# Sequence variants of a minibinder against a response regulator receiver protein

The target was a response regulator receiver protein from Chroococcales. All structures and binding effects described here were computed, not measured.

Target sequence: MAGKRVLVIDDDNGIREIIQVTLEIVAGWEVITASSGKEGIVKAQKEQPDLIILDFMMPELDGKATFKQLQANTQTHHIPTIFLTAREVNHEEEELMSSGITGIIHKPFDPPELVRKIEHFLHW

Starting binder sequence, the first current lead: LLNMKEEDLKFFFEFMIDVFFNIENYTEEEIEEAFDEVKPKFPEEDRPIFDRVERLAIKRIRERQ

Folding the sequences together gives this model.
Amino acid sequence: MAGKRVLVIDDDNGIREIIQVTLEIVAGWEVITASSGKEGIVKAQKEQPDLIILDFMMPELDGKATFKQLQANTQTHHIPTIFLTAREVNHEEEELMSSGITGIIHKPFDPPELVRKIEHFLHW
Amino acid sequence: LLNMKEEDLKFFFEFMIDVFFNIENYTEEEIEEAFDEVKPKFPEEDRPIFDRVERLAIKRIRERQ
């Protein structure tokens, strides 16, 4: 399971830190963090992660808009993306899946299950 | 990678979640005291994980400034 690099884009410091620790401890993956969509796009291009975990609801540039920009960029469009969504926004789930994302993980999540869900979606 | 017993792992994640969801209510000293109280309950091999989480919590508190 060597060499996985995961970019986590979430403006909520607590959630971002919980995800980072979970992936590092449970999976041993290298984690890169971004606190905004704009920071995330820059880091996705620069760092070329194996996976992007992207929060759906963020101020200024939300997850949907962030994903659209990642897809428009030839250097990042092929990086698999999993959305983090609150249960209250489920009505967009089918549209999101058809948009080319790799998967959806609902908040709140059980930290140990997070790794298993990622491995399932990515076939890792 | 993580060699903790299932019970200890559950406690660890619950502790970590409690810290970060209540982080606005803690000082650096209170965080240090909380980790000093919890870490001895775990084998020495697991303590670096607590140190990592403590550093993140302290960083979060300092960023409030």

## 1. F12S

Carrying F12S, the binder was predicted to be impaired in binding relative to the starting design. Binder residue F12 sits on helix 1, where its aromatic ring packed against V21 and I25 of the target. With S12, the model no longer placed this part of the interface with confidence. Serine is small and polar, so it probably could not replace the hydrophobic surface that phenylalanine offered to valine and isoleucine. The starting design remained the current lead.

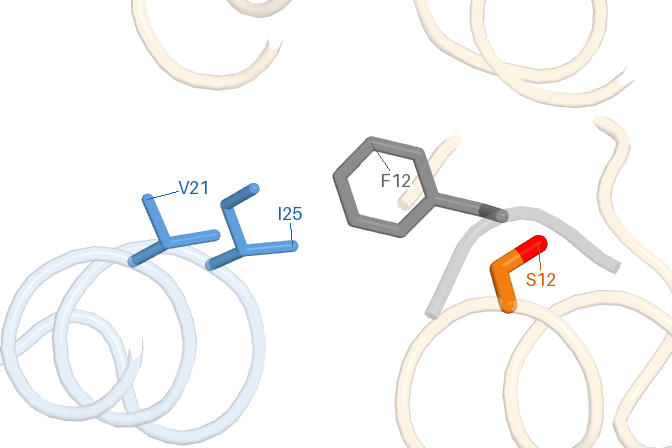
Close-up of F12S near target residues V21 and I25, with the old side chain in gray, the new one in orange and the target's residues in blue. These views use one predicted model apiece and draw its polar contacts as dashes; the description keeps to bonds found in a majority of the models.

## 2. L1K

Variant L1K was predicted to behave as a binder equivalent to the current lead. L1 lies in the loop at the start of the binder and made only marginal contact with target residues I25 and V26. K1 kept a marginal contact with I25 alone, while the neighboring binder residue L2 gained packing against V26. Because L1 contributed so little contact, exchanging its hydrophobic side chain for a charged one probably had little to disturb. The mutation was not carried forward.

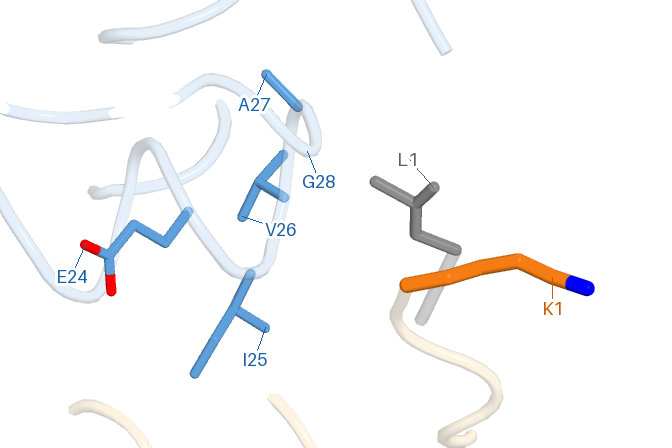
Close-up of L1K near target residues I25 and V26.

## 3. R60H

The R60H variant was predicted to bind the target about as well as the current lead. R60, on helix 3 of the binder, packed against target N13 and formed a salt bridge with target E17. H60 kept the packing on N13 but lost the salt bridge. The retained contact may have been enough to hold the predicted affinity level, which suggests that this salt bridge was not decisive. R60 was kept in the lead.

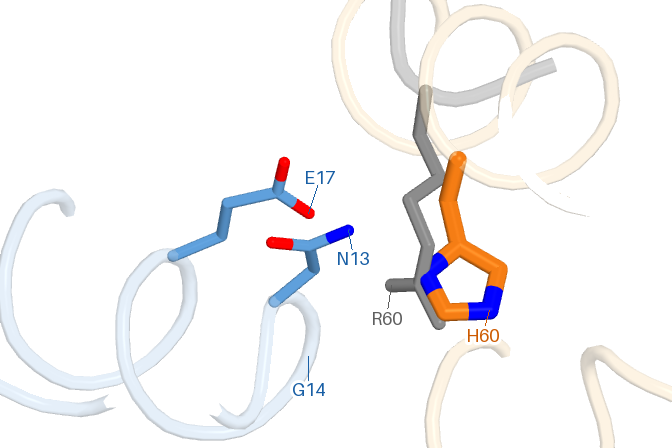
Close-up of R60H near target residues N13 and E17.

## 4. I17T/F21L/D36A

I17T/F21L/D36A was predicted to stabilize the complex with the target relative to the current lead. Two of the mutations fell on helix 1 of the binder. I17 had only brushed I18 and P111 of the target, whereas T17 packed on I18. L21 kept the contacts of F21 with target I15 and I18, and the nearby binder residue F20 gained packing on G14. D36, on helix 2, had no steady target contact before or after its change to alanine. The fuller contacts along helix 1 may account for the gain, but the three mutations were not separated. All three were carried into the new lead.

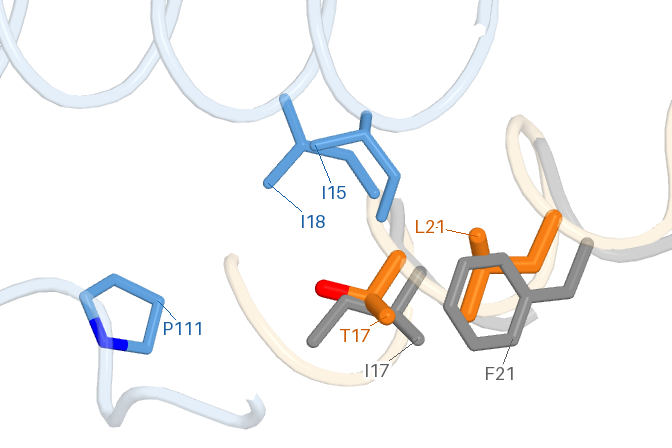
Close-up of F21L and I17T near target residues I15, I18 and P111.

## 5. L1V/V53A

L1V/V53A was annotated as affinity-reducing by the prediction. In the current lead, L1 in the opening loop packed against target A27, and V53 on helix 3 lightly touched target V21. Neither V1 nor A53 was placed with confidence. Both replacements are smaller hydrophobic residues, so lost contact area is a plausible cause, though the share of each mutation is unknown. The lead did not change.

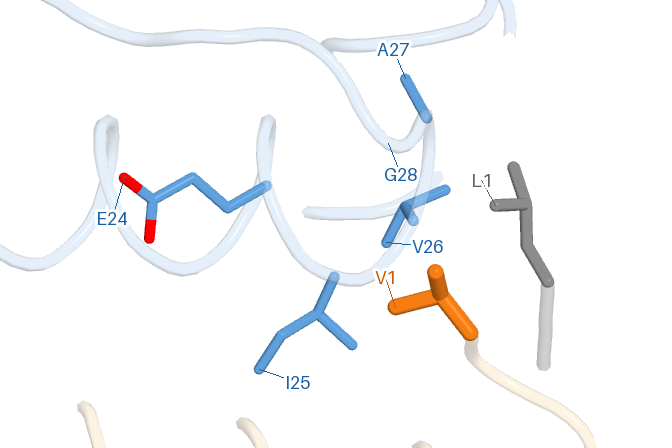
Close-up of L1V, laid onto the earlier design's pose, near target residues I25 and A27.

## 6. L1V/M16R

Carrying L1V/M16R, the binder was predicted to be strongly impaired in binding relative to the current lead. M16, on helix 1, packed against target I18 and V21, while L1 packed against A27. The model gave no reliable placement for either replacement. Arginine put a positive charge where methionine had faced two hydrophobic residues, a likely mismatch, although L1V was present as well and may have contributed. Both mutations were dropped.

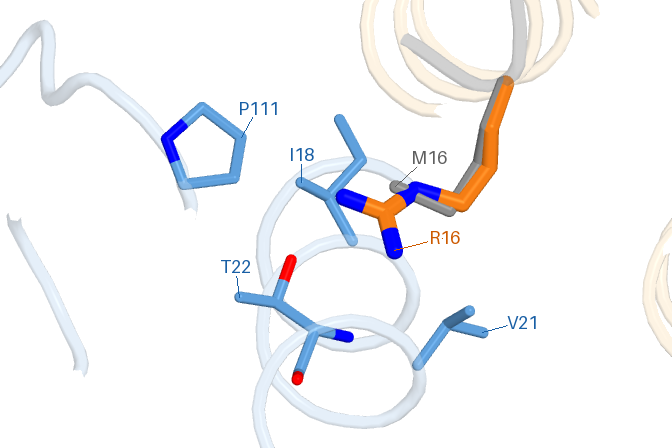
Close-up of M16R, laid onto the earlier design's pose, near target residues I18 and V21.

## 7. F13Y/T17G/F20R/R60N

Variant F13Y/T17G/F20R/R60N was predicted to behave as a severely compromised binder. The first three positions lie on helix 1. There, F13 packed against target T22, V26, P111 and P112, T17 against I18, and F20 against G14, E17 and I18. On helix 3, R60 contacted N13 and formed a salt bridge with E17, but also sat close to the like charge of target R16. None of the four new residues was confidently positioned. Loss of hydrophobic surface on helix 1 is a reasonable explanation, but the mutations cannot be ranked against one another. The lead stayed in place.

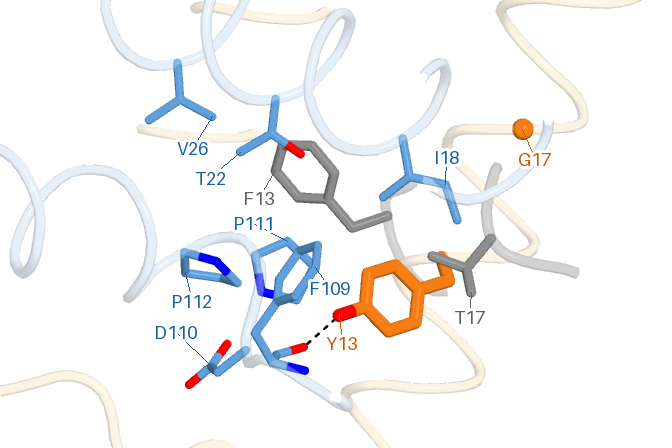
Close-up of F13Y and T17G near target residues I18, T22, V26, P111 and P112.

## 8. R60M

The R60M variant was predicted to bind the target better than the current lead. R60 had a hydrogen bond and packing with target N13 and a salt bridge with E17, set against its proximity to the positively charged R16. M60 gave up the polar interactions but packed on both N13 and E17, and binder residue F20 gained packing on V21. Removing the like charge near R16 may have outweighed the lost salt bridge. R60M was carried forward, giving a new lead.

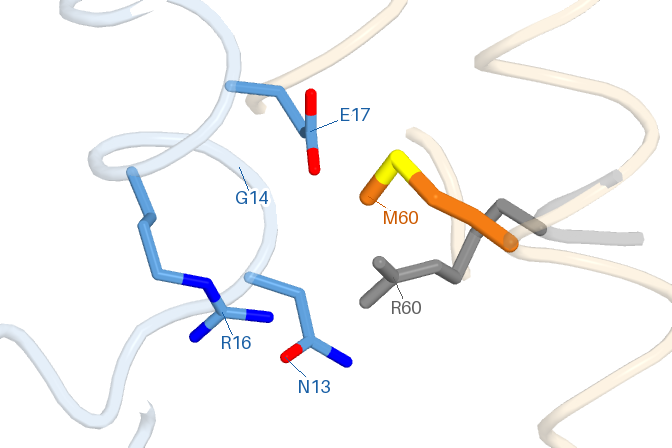
Close-up of R60M near target residues N13, R16 and E17.

## 9. M60T

M60T was predicted to destabilize the complex with the target relative to the current lead. M60 on helix 3 packed against target N13 and E17; T60 kept only N13. Elsewhere in the binder, L56 gained packing on E17, while L21 lost its contact with I15. Threonine is shorter than methionine, which probably explains the reduced contact at this position. M60 was retained.

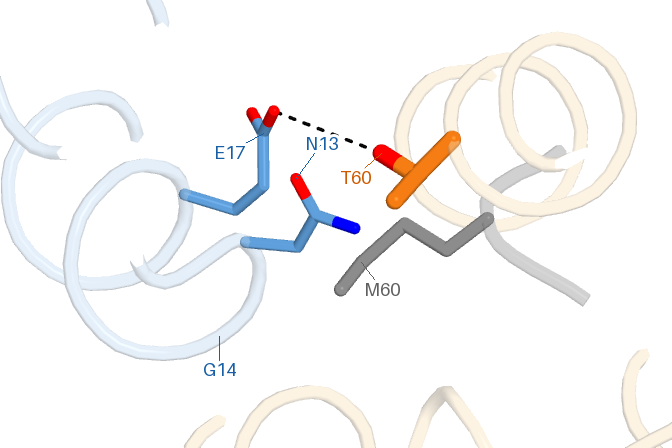
Close-up of M60T near target residues N13 and E17.

## 10. L2Y/F12Y/F13L

L2Y/F12Y/F13L was annotated by the prediction as strongly affinity-reducing. L2, in the opening loop, packed on target I25. On helix 1, F12 packed on V21 and I25, and F13 on V26, P111 and P112. All three replacements lacked a confident placement. The new residues are themselves largely hydrophobic, so the contacts do not show why the loss was so large, or which mutation drove it. None was kept.

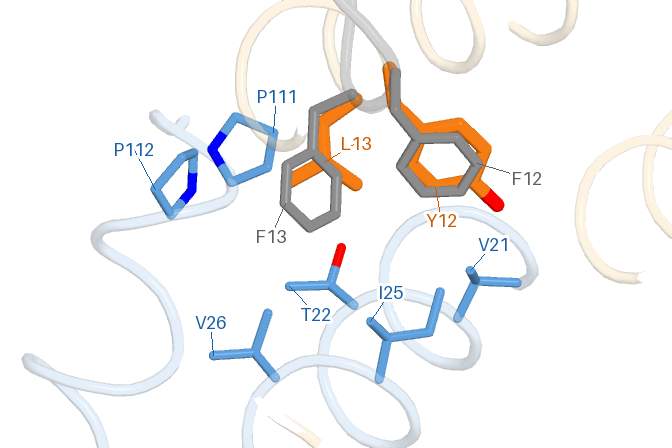
Close-up of F13L and F12Y near target residues V21, I25, V26, P111 and P112.

## 11. L56R

Carrying L56R, the binder was predicted to be improved in binding relative to the current lead. L56, on helix 3, made only slight contact with target E17 and V21. R56 packed against E17 and Q20, formed a salt bridge with E17 and added a hydrogen bond to Q20. A positively charged side chain suits an acidic residue beside a polar one, which probably explains the gain. L56R became part of the new lead.

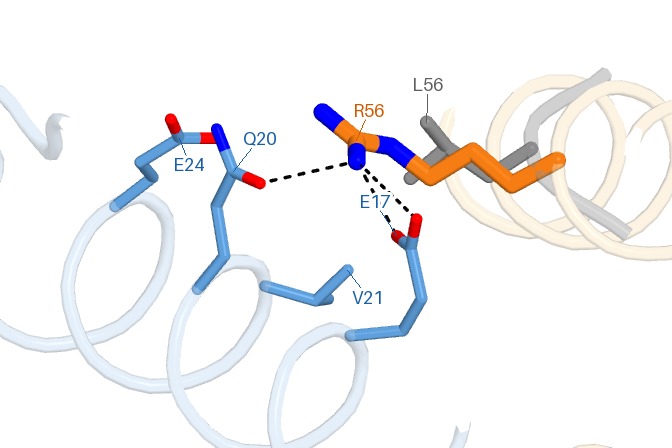
Close-up of L56R near target residues E17, Q20 and V21.

## 12. L21I/I49S/R52M

Variant L21I/I49S/R52M was predicted to behave as a compromised binder. I21 on helix 1 preserved the packing of L21 on target I15 and I18. On helix 3, S49 only grazed I25, where I49 had packed firmly, and M52 exchanged the salt bridge of R52 with E24 for packing on V21 and I25. F12 also lost its contact with V21. The weakened hydrophobic contact at position 49 and the lost salt bridge are both candidate causes. The current lead was unchanged.

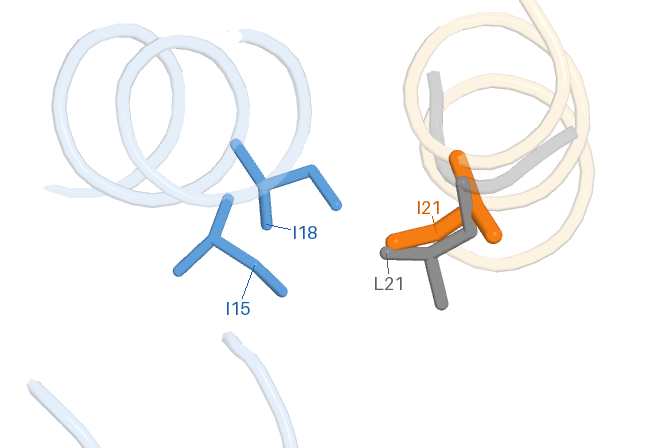
Close-up of L21I near target residues I15 and I18.

## 13. M16V/R52A

The M16V/R52A variant was predicted to bind the target far worse than the current lead. M16 on helix 1 packed against target I18 and V21, whereas V16 made only a faint contact with V21. On helix 3, R52 formed a salt bridge with E24, and A52 had no steady target contact. Both replacements are smaller, and alanine carries no charge, so each may have contributed. Neither was carried forward.

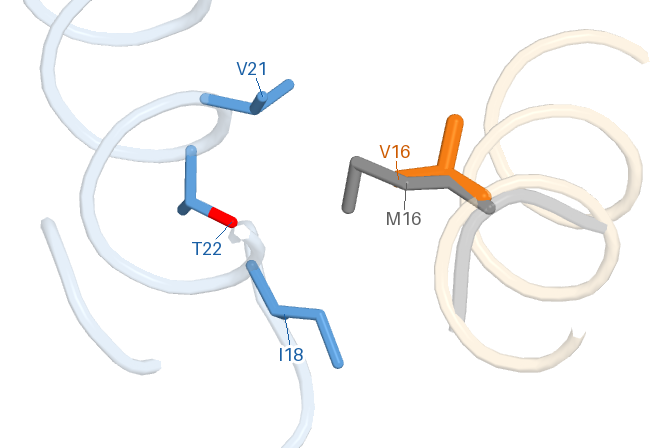
Close-up of M16V near target residues I18 and V21.

## 14. L21W/M60S

L21W/M60S was predicted to strongly destabilize the complex with the target. On helix 1, W21 kept packing on target I18 but lost I15. On helix 3, S60 merely skimmed E17, where M60 had packed on N13 and E17. Contacts were also lost from F12 to V21, F13 to T22 and M16 to I18. The bulk of tryptophan may have disturbed helix 1, but M60S was not tested separately. The lead kept L21 and M60.

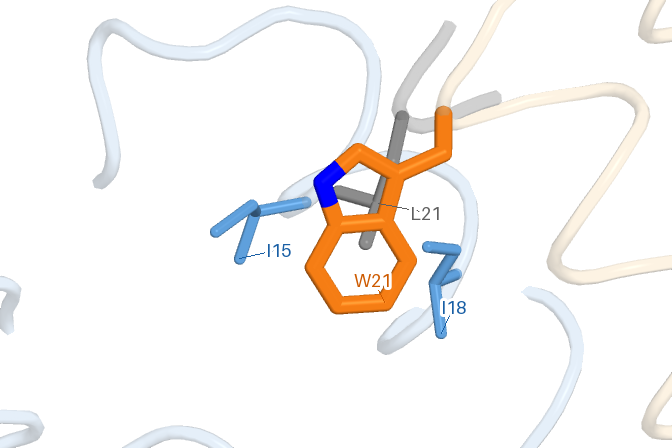
Close-up of L21W near target residues I15 and I18.

## 15. D18H/I49Y

D18H/I49Y was annotated by the prediction as affinity-enhancing. Position 18, on helix 1, had no steady target contact with either residue. On helix 3, Y49 packed on target I25 as I49 had done, while F12 lost its contact with V21. The listed contacts therefore do not explain the improvement, and the two mutations were not separated. Both entered the new lead.

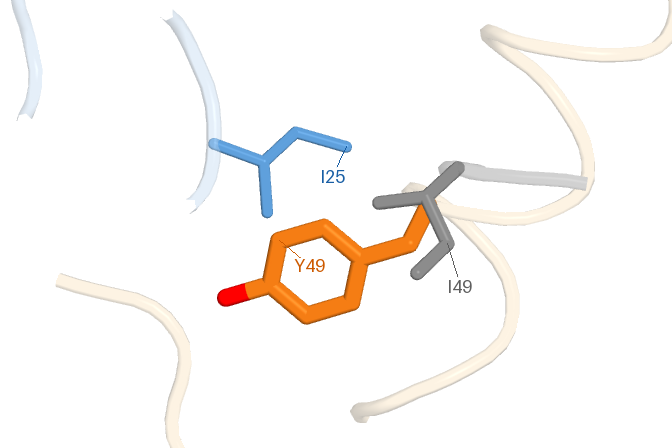
Close-up of I49Y near target residue I25.

## 16. L1S/L9Q/P40A/K59R

Carrying L1S/L9Q/P40A/K59R, the binder was predicted to be improved in binding relative to the current lead. S1, in the opening loop, lightly touched target I25 and V26, where L1 had touched only I25. Positions 9 on helix 1, 40 on helix 2 and 59 on helix 3 had no steady target contact before or after. L21 gained packing on G14, while F13 lost T22. These small shifts offer no clear reason for the gain, which belongs to the set as a whole. All four mutations were carried forward.

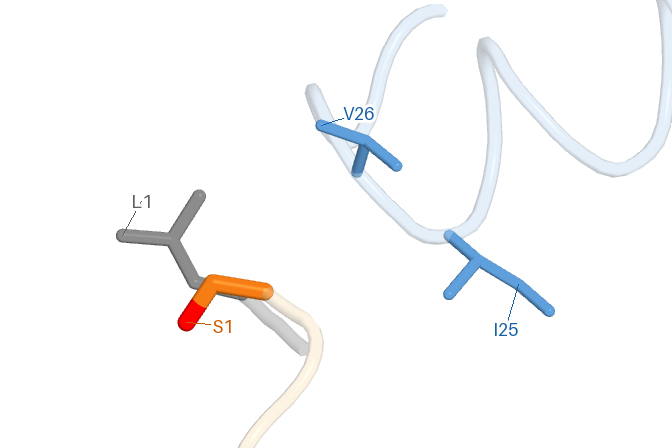
Close-up of L1S near target residues I25 and V26.

## 17. F20S

Variant F20S was predicted to behave as a severely compromised binder. F20, on helix 1, packed against target G14, E17, I18 and V21. S20 was not placed with confidence. As the only mutation, it accounts for the whole predicted loss, probably because a small polar side chain cannot supply the broad hydrophobic surface of phenylalanine. F20 was retained.

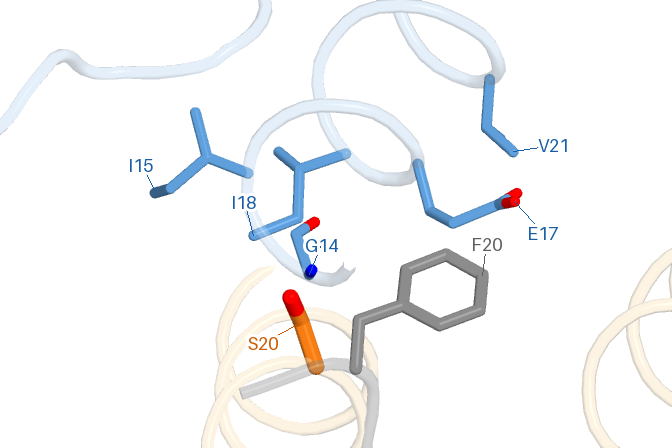
Close-up of F20S, laid onto the earlier design's pose, near target residues G14, E17, I18 and V21.

## Final design and lessons

The best design overall was the lead from variant 16, predicted to bind far better than the starting design. It carried L1S, L9Q, I17T, D18H, F21L, D36A, P40A, I49Y, L56R, K59R and R60M.

Final binder sequence: SLNMKEEDQKFFFEFMTHVFLNIENYTEEEIEEAFAEVKAKFPEEDRPYFDRVERRAIRMIRERQ

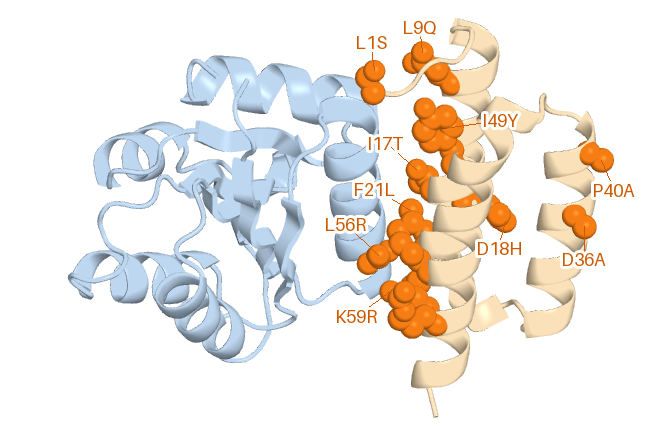
The whole final complex, with the target in pale blue, the binder in pale orange and the side chains that differ from the start shown as orange spheres.

The predictions favor a hydrophobic face on helix 1 of the binder. The clearest evidence is for phenylalanine at positions 12 and 20, where serine alone was predicted to weaken binding. F12 packs on target I25, and F20 spans G14, E17, I18 and V21. F13, against V26, P111 and P112, and M16, against I18 and V21, also appear to matter, but their replacements were tested only alongside other mutations. Leucine at position 21 suits I15 and I18; tryptophan appeared only in a much weaker pair.

Helix 3 calls for a mixture. R56 is favored beside E17 and Q20, and R52 probably helps through its salt bridge with E24, although it was never changed alone. At position 60, methionine was preferred over arginine, and threonine was worse than methionine; a longer, uncharged side chain seems to suit N13 and E17 with R16 nearby. Position 49 should probably stay hydrophobic or aromatic against I25. The opening loop is mixed: L2 packs on I25, while position 1 tolerated lysine.

The main things to avoid are small polar residues at F12 and F20, and probably a positive charge at M16. Charge is better directed at E17 and E24 than at the hydrophobic patch or R16. The improvements that came from grouped mutations, especially those without target contact, remain unassigned until each is tested alone.